# Fitting an antibody to a helical patch on a bacterial aminopeptidase

A tryptophan sits among tyrosines and charged side chains on a largely helical patch of a bacterial aminopeptidase, the target of this antibody Fv. Every structure here is modelled, and every effect on binding comes from calculation rather than measurement.

Target: MSSHCAYSFADLYRAAYGGEPTREQLQELYALAQEQRNAVVREWVKRAGWETVDVRGTDGEVYASFGPKGSAACA

Starting design: VH: EVQLVESGAEVVKPGASVKMSCKASGYTFTGSYMHWIKQTPGQGLEWIGAIDPYDGKTSYTQKFKVKATLTSDKSSSTAYMQLSSLTSEDSAVYFCARRKILNPGGLDYWGQGTSVTVSS VL: DIVMTQSPASLTVSLGQRATISCRASKSLSDEDLSYLHWYQQRPGQPPKLLIYLASFLASGVPARFNGSGSGTDFTLNIHPVEEEDAATYYCQHGYESPYTFGSGTKLEIK

Co-folded model of the target and the binder:
């Protein structure tokens, strides 16, 4: 099991769907409006059995992150 | 070009079963959920159910859980719907339509429809 | 199941005027900043065609005279100016939770 603290959209896709995303699929995901992309991510997180959490960076900004349940402390 | 091509019209007797197909092309089949919709004259559109492109899990409107069975074959990029124990109330046009896994939006491509006529 | 109520059942509009079609859901369709409400156009003898998704986003190739608005439980499709090719039946559908039910449809006629 990976203990990686940063997970890519490709990692999430693999967990949710069990296959490799194409480059075109990832490019399409990045091209969505932010609110649409957030909705896709929430659906995939739910399907994968993962979780999301807001993380405050050292710059004071709040970032969304996602990962397997129990990985939020790494974000 | 994305296309969904449905199988041809069916004329069947009450009590029979029919299995129709929806062949997808122009996109990666596992990149979209496949939905099935019934349309009867004067009744509008009824959502039947959908099939998950990767694991084949299905969801149905309760009314159709016993009536309809959704399956798919990734190797042929084809989704199927079987209707069982047909009655005259099943006479309708049946559409397949896709929703991309990359878009939480609506059904962006539809098949041309399969007409089913149940006659005694 | 979420019940989708469309009104009116039919309307007749003069060429160049505004058509307004209403859709109401029995449960809020909104989550975060999105409303999971979609509009379809169906011309006679054709399959439905996606017009608007997520309440207000135009589908590819749909002209700007189509406009969707609303949130929560109340949604509107506006067509302005109405053109001859808009004679069709319009359906709303929610994408919030299974089963993804449709409204009963609104038939638009152009006089």
């Amino acid at each position: 099991m990976s203990s990686h603290c940063a997970y890519s959209f490709a990692d999430l896709y693999r967990a949710a769907y069990g296959g490799e995303p194409t480059r075109e699929q990832l490019q399409e995901l990045y091209a969505l409006a932010q609110e649409q992309r957030n909705a896709v991510v929430r659906e995939w997180v739910k399907r994968a059995g993962w979780e999301t959490v807001d993380v405050r960076g050292t710059d004071g900004e709040v970032y969304a992150s996602f990962g397997p349940k129990g990985s939020a402390a790494c974000a | 070009e994305v296309q969904l091509v449905e199988s041809g019209a069916e004329v069947v007797k009450p009590g029979a079963s029919v299995k129709m197909s929806c062949k997808a092309s122009g996109y990666t089949f596992t990149g979209s959920y496949m939905h099935w919709i019934k349309q009867t004259p004067g009744q509008g559109l009824e959502w039947i159910g959908a099939i998950d492109p990767y694991d084949g899990k299905t969801s149905y409107t309760q009314k159709f859980k016993v009536k309809a069975t959704l399956t798919s074959d990734k190797s042929s990029s084809t989704a199927y719907m079987q209707l069982s124990s047909l009655t005259s109330e099943d006479s309708a046009v049946y559409f397949c339509a896709r929703r991309k896994i990359l878009n939480p939006g609506g059904l962006d491509y539809w098949g041309q429809g399969t007409s089913v006529t149940v006659s005694s | 199941d979420i019940v989708m109520t469309q009104s009116p059942a039919s309307l007749t509009v003069s060429l160049g005027q505004r058509a307004t079609i209403s859709c109401r859901a029995s449960k809020s369709l909104s989550d975060e900043d999105l409303s999971y409400l979609h509009w379809y156009q169906q011309r006679p003898g054709q399959p439905p065609k996606l017009l608007i998704y997520l309440a207000s986003f135009l589908a590819s190739g749909v002209p700007a005279r189509f406009n969707g608005s609303g949130s929560g439980t109340d949604f509107t499709l506006n067509i302005h100016p109405v053109e001859e090719e808009d004679a069709a039946t319009y359906y709303c559908q929610h994408g919030y939770e299974s089963p993804y039910t449709f409204g009963s449809g609104t038939k638009l006629e152009i006089k």

HC and LC mark the antibody's heavy and light chains, each numbered sequentially; residues without these labels belong to the target. Each step makes one mutation in the running best, which changes only where stated.

## Around Gln36 and Trp44

Problem 1. HC and LC both contact the site, with LC Phe57 in CDR-L2 resting against Gln36. What does F57N do?

Solution. Predicted binding is about the same. LC Asn57 hydrogen-bonds to Gln36, apparently an even trade for the ring's packing.

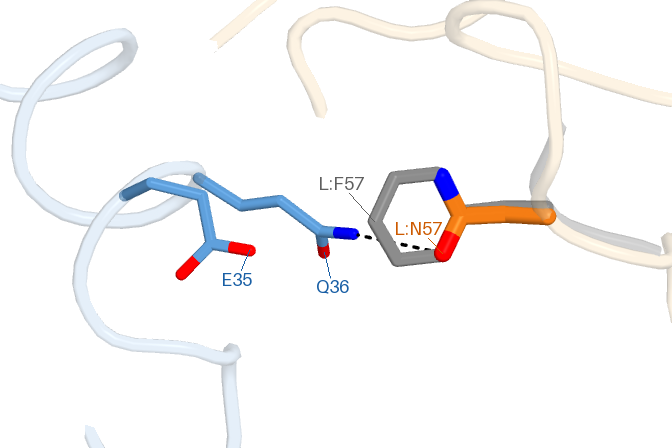
LC F57N beside Glu35 and Gln36, with the old side chain gray, the new one orange and target residues blue. These views use one predicted model apiece and draw its polar contacts as dashes; the discussion ignores those that don't recur across predictions.

Problem 2. HC Leu102 in CDR-H3 packs against Gln25, Glu28 and Trp44. How does L102F fare?

Solution. Predicted binding is much stronger, and this becomes the running best. The ring keeps Gln25 and Trp44, leaves Glu28 and reaches Tyr13 and Pro21, while HC Ile101 also packs against Trp44. A flat hydrophobic group probably suits this ring-lined pocket.

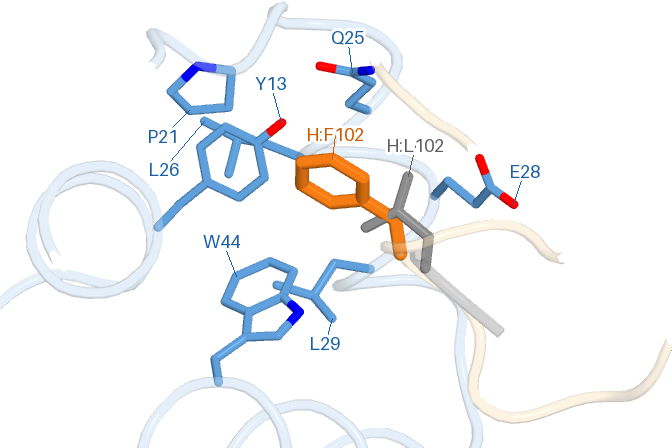
HC L102F among Tyr13, Pro21, Gln25 and Trp44.

## Tyr17 and Glu28

Problem 3. HC Tyr33 in CDR-H1 packs against Tyr17 and hydrogen-bonds to it. What follows from Y33P?

Solution. The variant is a far poorer predicted binder. No reliable pose emerges, so its contacts are unknown. Proline lacks the aromatic ring and hydroxyl, and may also distort the backbone.

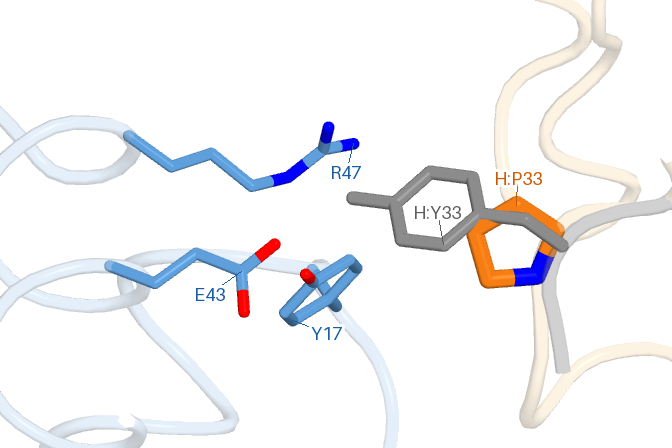
HC Y33P, laid onto the earlier design's pose, near Tyr17, Glu43 and Arg47.

Problem 4. HC Lys100 in CDR-H3 lies against Glu28 and forms a salt bridge with it. What happens with K100N?

Solution. Predicted affinity increases, and the mutation is carried forward. HC Asn100 hydrogen-bonds to Glu28, while HC Tyr33 loses its packing on Tyr17. A short, neutral amide may cost less to desolvate and hold still than lysine.

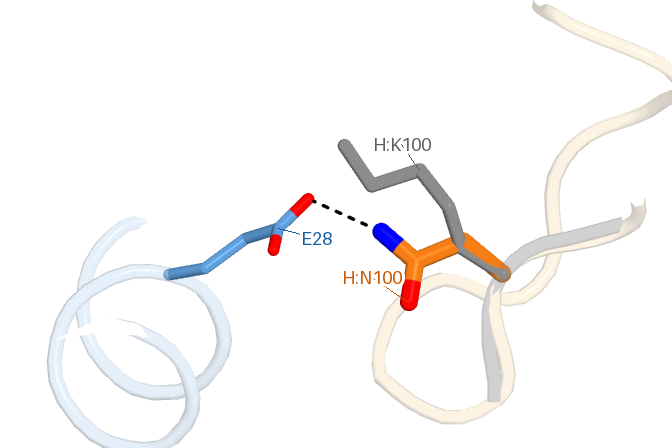
HC K100N beside Glu28.

## Gln36 and Glu35

Problem 5. LC Tyr53, a framework residue, hydrogen-bonds to Gln36. What is the effect of Y53R?

Solution. Predicted affinity hardly moves. LC Arg53 only grazes Gln36, and HC Pro104 trades packing on Ala39 for Leu32. The hydrogen bond seems dispensable.

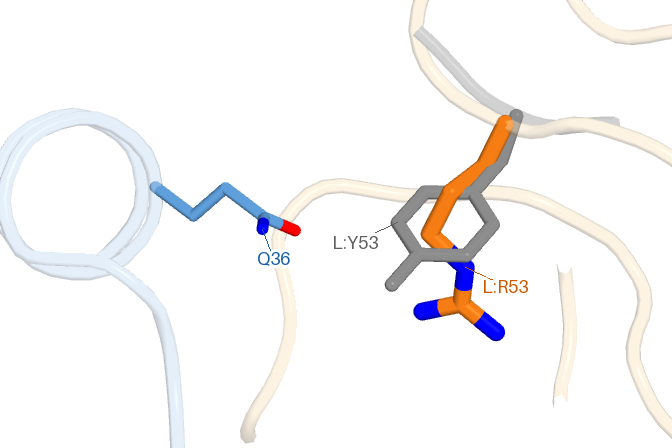
LC Y53R beside Gln36.

Problem 6. LC Leu34 in CDR-L1 packs against Glu35. What does L34Y bring?

Solution. Predicted binding is much weaker. The tyrosine packs against Glu35 and Ala39 and hydrogen-bonds to the Glu35 backbone. LC Asp33 gains a salt bridge with Arg42 as LC Glu32 loses its packing there. The added contacts do not explain the drop, though the larger side chain may disturb the loop.

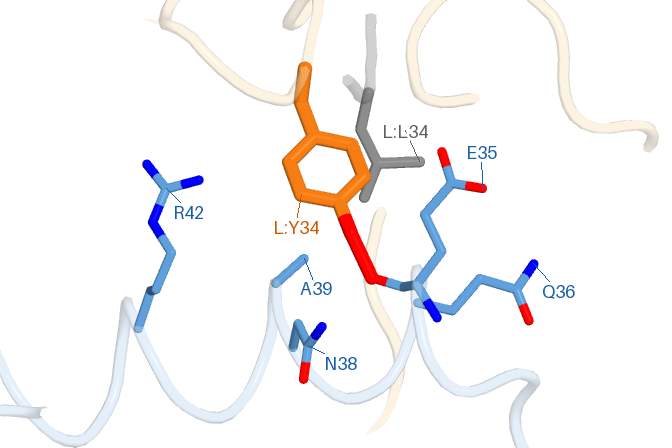
LC L34Y near Glu35, Ala39 and Arg42.

## Tyr13, Gln25 and Leu32

Problem 7. HC Gly31 in CDR-H1 lightly touches Tyr13 and Gln25. How does G31N compare?

Solution. Predicted affinity decreases. The asparagine hydrogen-bonds to both residues and HC Phe102 gains Glu28, but HC Ile101 loses its packing on Trp44. A side chain here may unsettle the neighboring pocket.

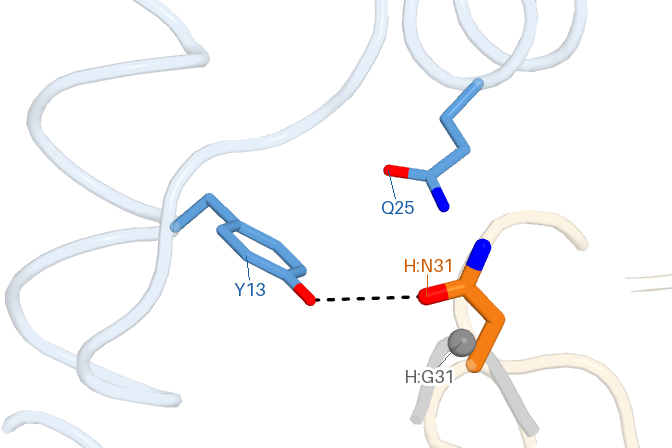
HC G31N with Tyr13 and Gln25.

Problem 8. HC Asn103 in CDR-H3 just brushes Leu32 and Val40. Does N103S matter?

Solution. Predicted binding is essentially unchanged. Serine makes the same faint contacts, and HC Pro104 picks up Leu32. Neither small polar side chain appears to contribute much.

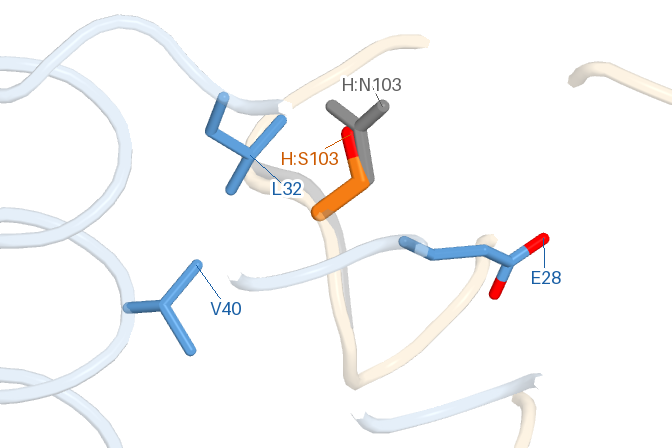
HC N103S near Glu28, Leu32 and Val40.

Problem 9. HC Gly31 still makes only glancing contact with Tyr13 and Gln25. What about G31L?

Solution. This is a much poorer predicted binder. Leucine merely skims Tyr13, Tyr17 and Gln25. HC Tyr33 loses its hydrogen bond to Tyr17, and HC Phe102 exchanges Pro21 for Glu28. Both replacements disturb neighbors, suggesting that the loop needs glycine's small size or backbone freedom.

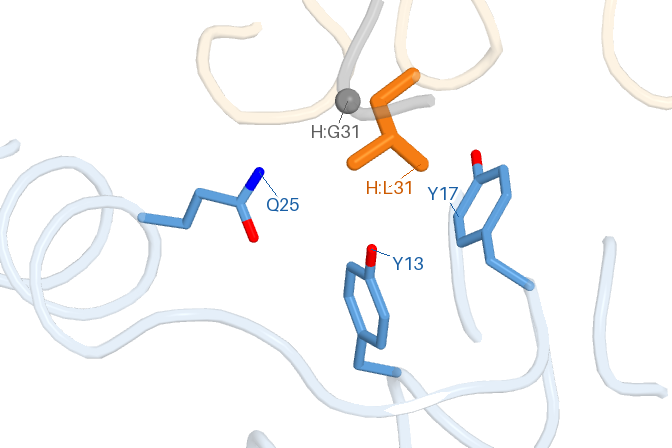
HC G31L near Tyr13, Tyr17 and Gln25.

Problem 10. HC Thr30 in CDR-H1 scarcely reaches Tyr13. What does T30M change?

Solution. Predicted affinity stays about level. Methionine is just as marginal, probably because this position lies at the rim.

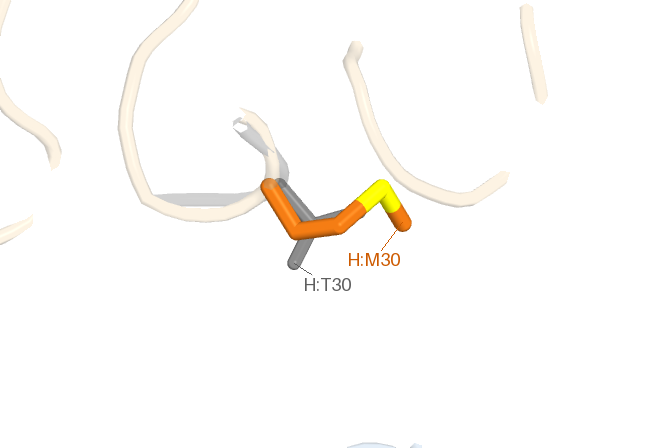
HC T30M, with no target residue close enough to be drawn.

## Trp44 and its charged neighbors

Problem 11. HC Phe102 packs against Tyr13, Pro21, Gln25 and Trp44. How does F102W fare?

Solution. Predicted affinity decreases sharply. Tryptophan keeps those partners and adds Leu26 and Glu28, but HC Ile101 no longer packs against Trp44. The larger ring system likely overfills the pocket.

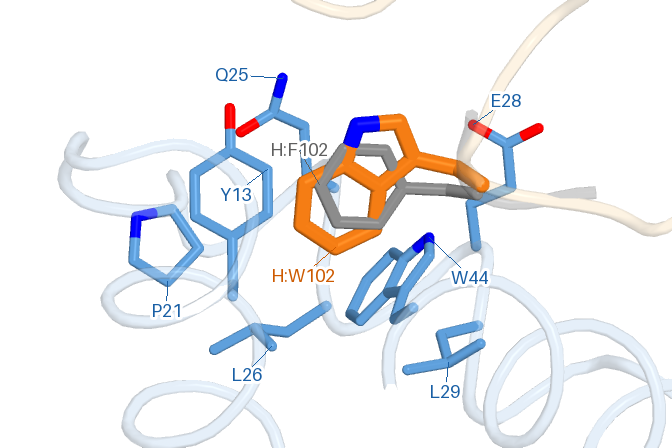
HC F102W among Tyr13, Pro21, Gln25, Leu26, Glu28 and Trp44.

Problem 12. HC Arg99 in CDR-H3 forms a salt bridge with Glu43. What comes of R99Y?

Solution. Predicted binding is far weaker. Tyrosine packs against Glu43 and hydrogen-bonds to it, and HC Asn103 gains Leu32. Unlike at Glu28, a neutral partner seems inadequate here, although the ring's shape could also contribute.

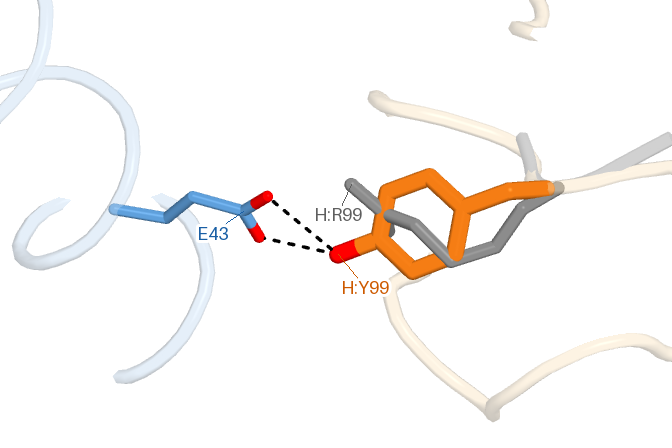
HC R99Y beside Glu43.

Problem 13. LC Glu32 in CDR-L1 packs against Arg42 and lies near Asp54. What does E32H do?

Solution. The variant is a better predicted binder and becomes the running best. Histidine keeps the Arg42 packing, and HC Pro104 gains Leu32. Removing a negative charge near Asp54 probably relieves repulsion.

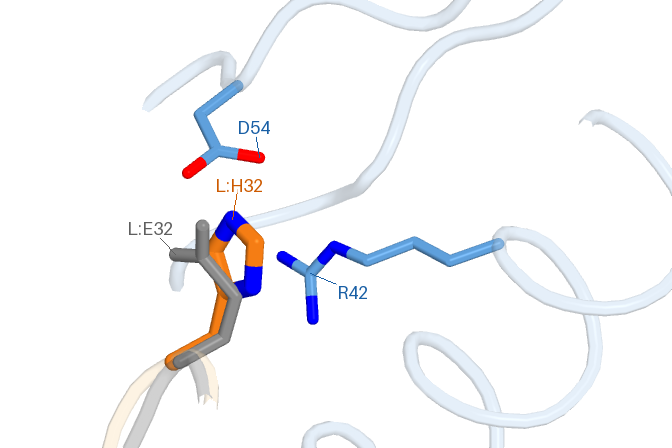
LC E32H with Arg42 and Asp54.

## The Gln25 pocket and Glu35

Problem 14. HC Phe102 sits against Tyr13, Pro21, Gln25 and Trp44. What results from F102N?

Solution. Predicted binding is much weaker. The pose shifts, with asparagine packing against Gln25 and hydrogen-bonding to its backbone and to Glu28. HC Ile101 loses packing on Trp44, HC Pro104 on Leu32 and LC Tyr53 on Gln36. Polar bonds apparently cannot replace a well-fitted ring.

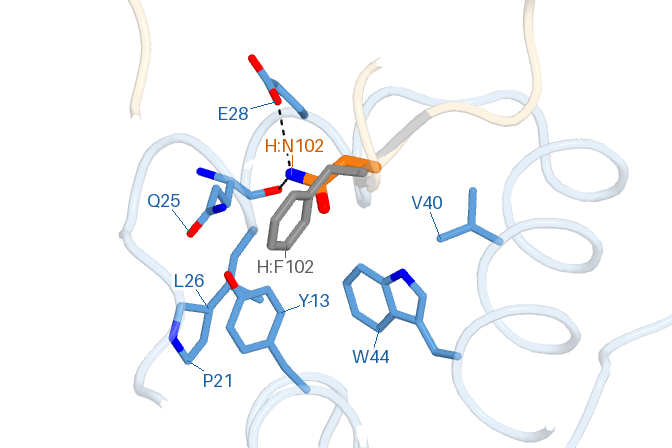
HC F102N near Tyr13, Gln25, Glu28 and Trp44.

Problem 15. LC Leu34 rests against Glu35. How does L34R compare?

Solution. Predicted affinity decreases, although arginine keeps the packing and adds a salt bridge with Glu35. The contacts leave this unexplained; as with tyrosine, a larger, more polar side chain may fit less well.

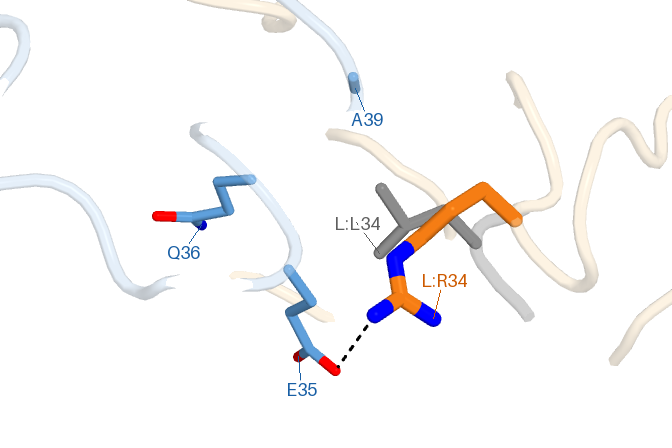
LC L34R near Glu35, Gln36 and Ala39.

## What this target wants

The overall best carries HC L102F, HC K100N and LC E32H. It is a far better predicted binder than the start, with a confidently modelled interface.

Final design: VH: EVQLVESGAEVVKPGASVKMSCKASGYTFTGSYMHWIKQTPGQGLEWIGAIDPYDGKTSYTQKFKVKATLTSDKSSSTAYMQLSSLTSEDSAVYFCARRNIFNPGGLDYWGQGTSVTVSS VL: DIVMTQSPASLTVSLGQRATISCRASKSLSDHDLSYLHWYQQRPGQPPKLLIYLASFLASGVPARFNGSGSGTDFTLNIHPVEEEDAATYYCQHGYESPYTFGSGTKLEIK

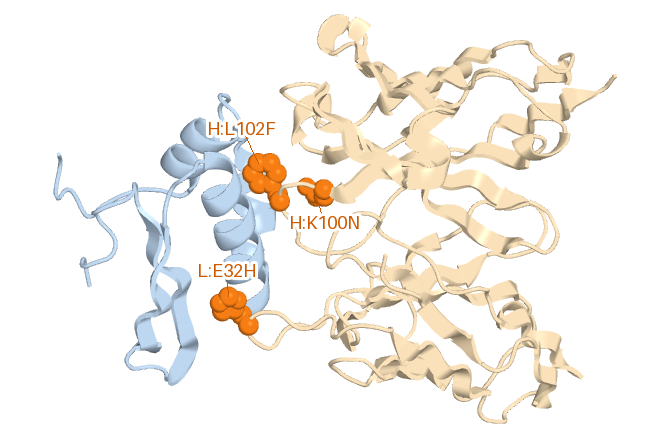
The final complex, with the target pale blue, the binder pale orange and side chains that differ from the start as orange spheres.

The predictions favor a hydrophobic center, with HC Phe102 against Tyr13, Pro21, Gln25 and Trp44, and HC Ile101 beside it. Leucine, tryptophan and asparagine all serve less well at HC position 102. Around it, they favor HC Tyr33 at Tyr17, a short amide at HC position 100 for Glu28, positively charged HC Arg99 for Glu43, and histidine over glutamate at LC position 32 near Asp54.

HC Asp52 and Asp55 pair with Arg47, HC Tyr54 meets Tyr13 and Tyr17, and HC Pro104 covers Leu32, Gln36, Ala39 and Val40, though none of these binder positions is varied. HC positions 30 and 103 and LC positions 53 and 57 tolerate the mutations tried.

The predictions argue against proline at HC position 33 and against enlarging HC Gly31 or LC Leu34, even when doing so adds a hydrogen bond or salt bridge.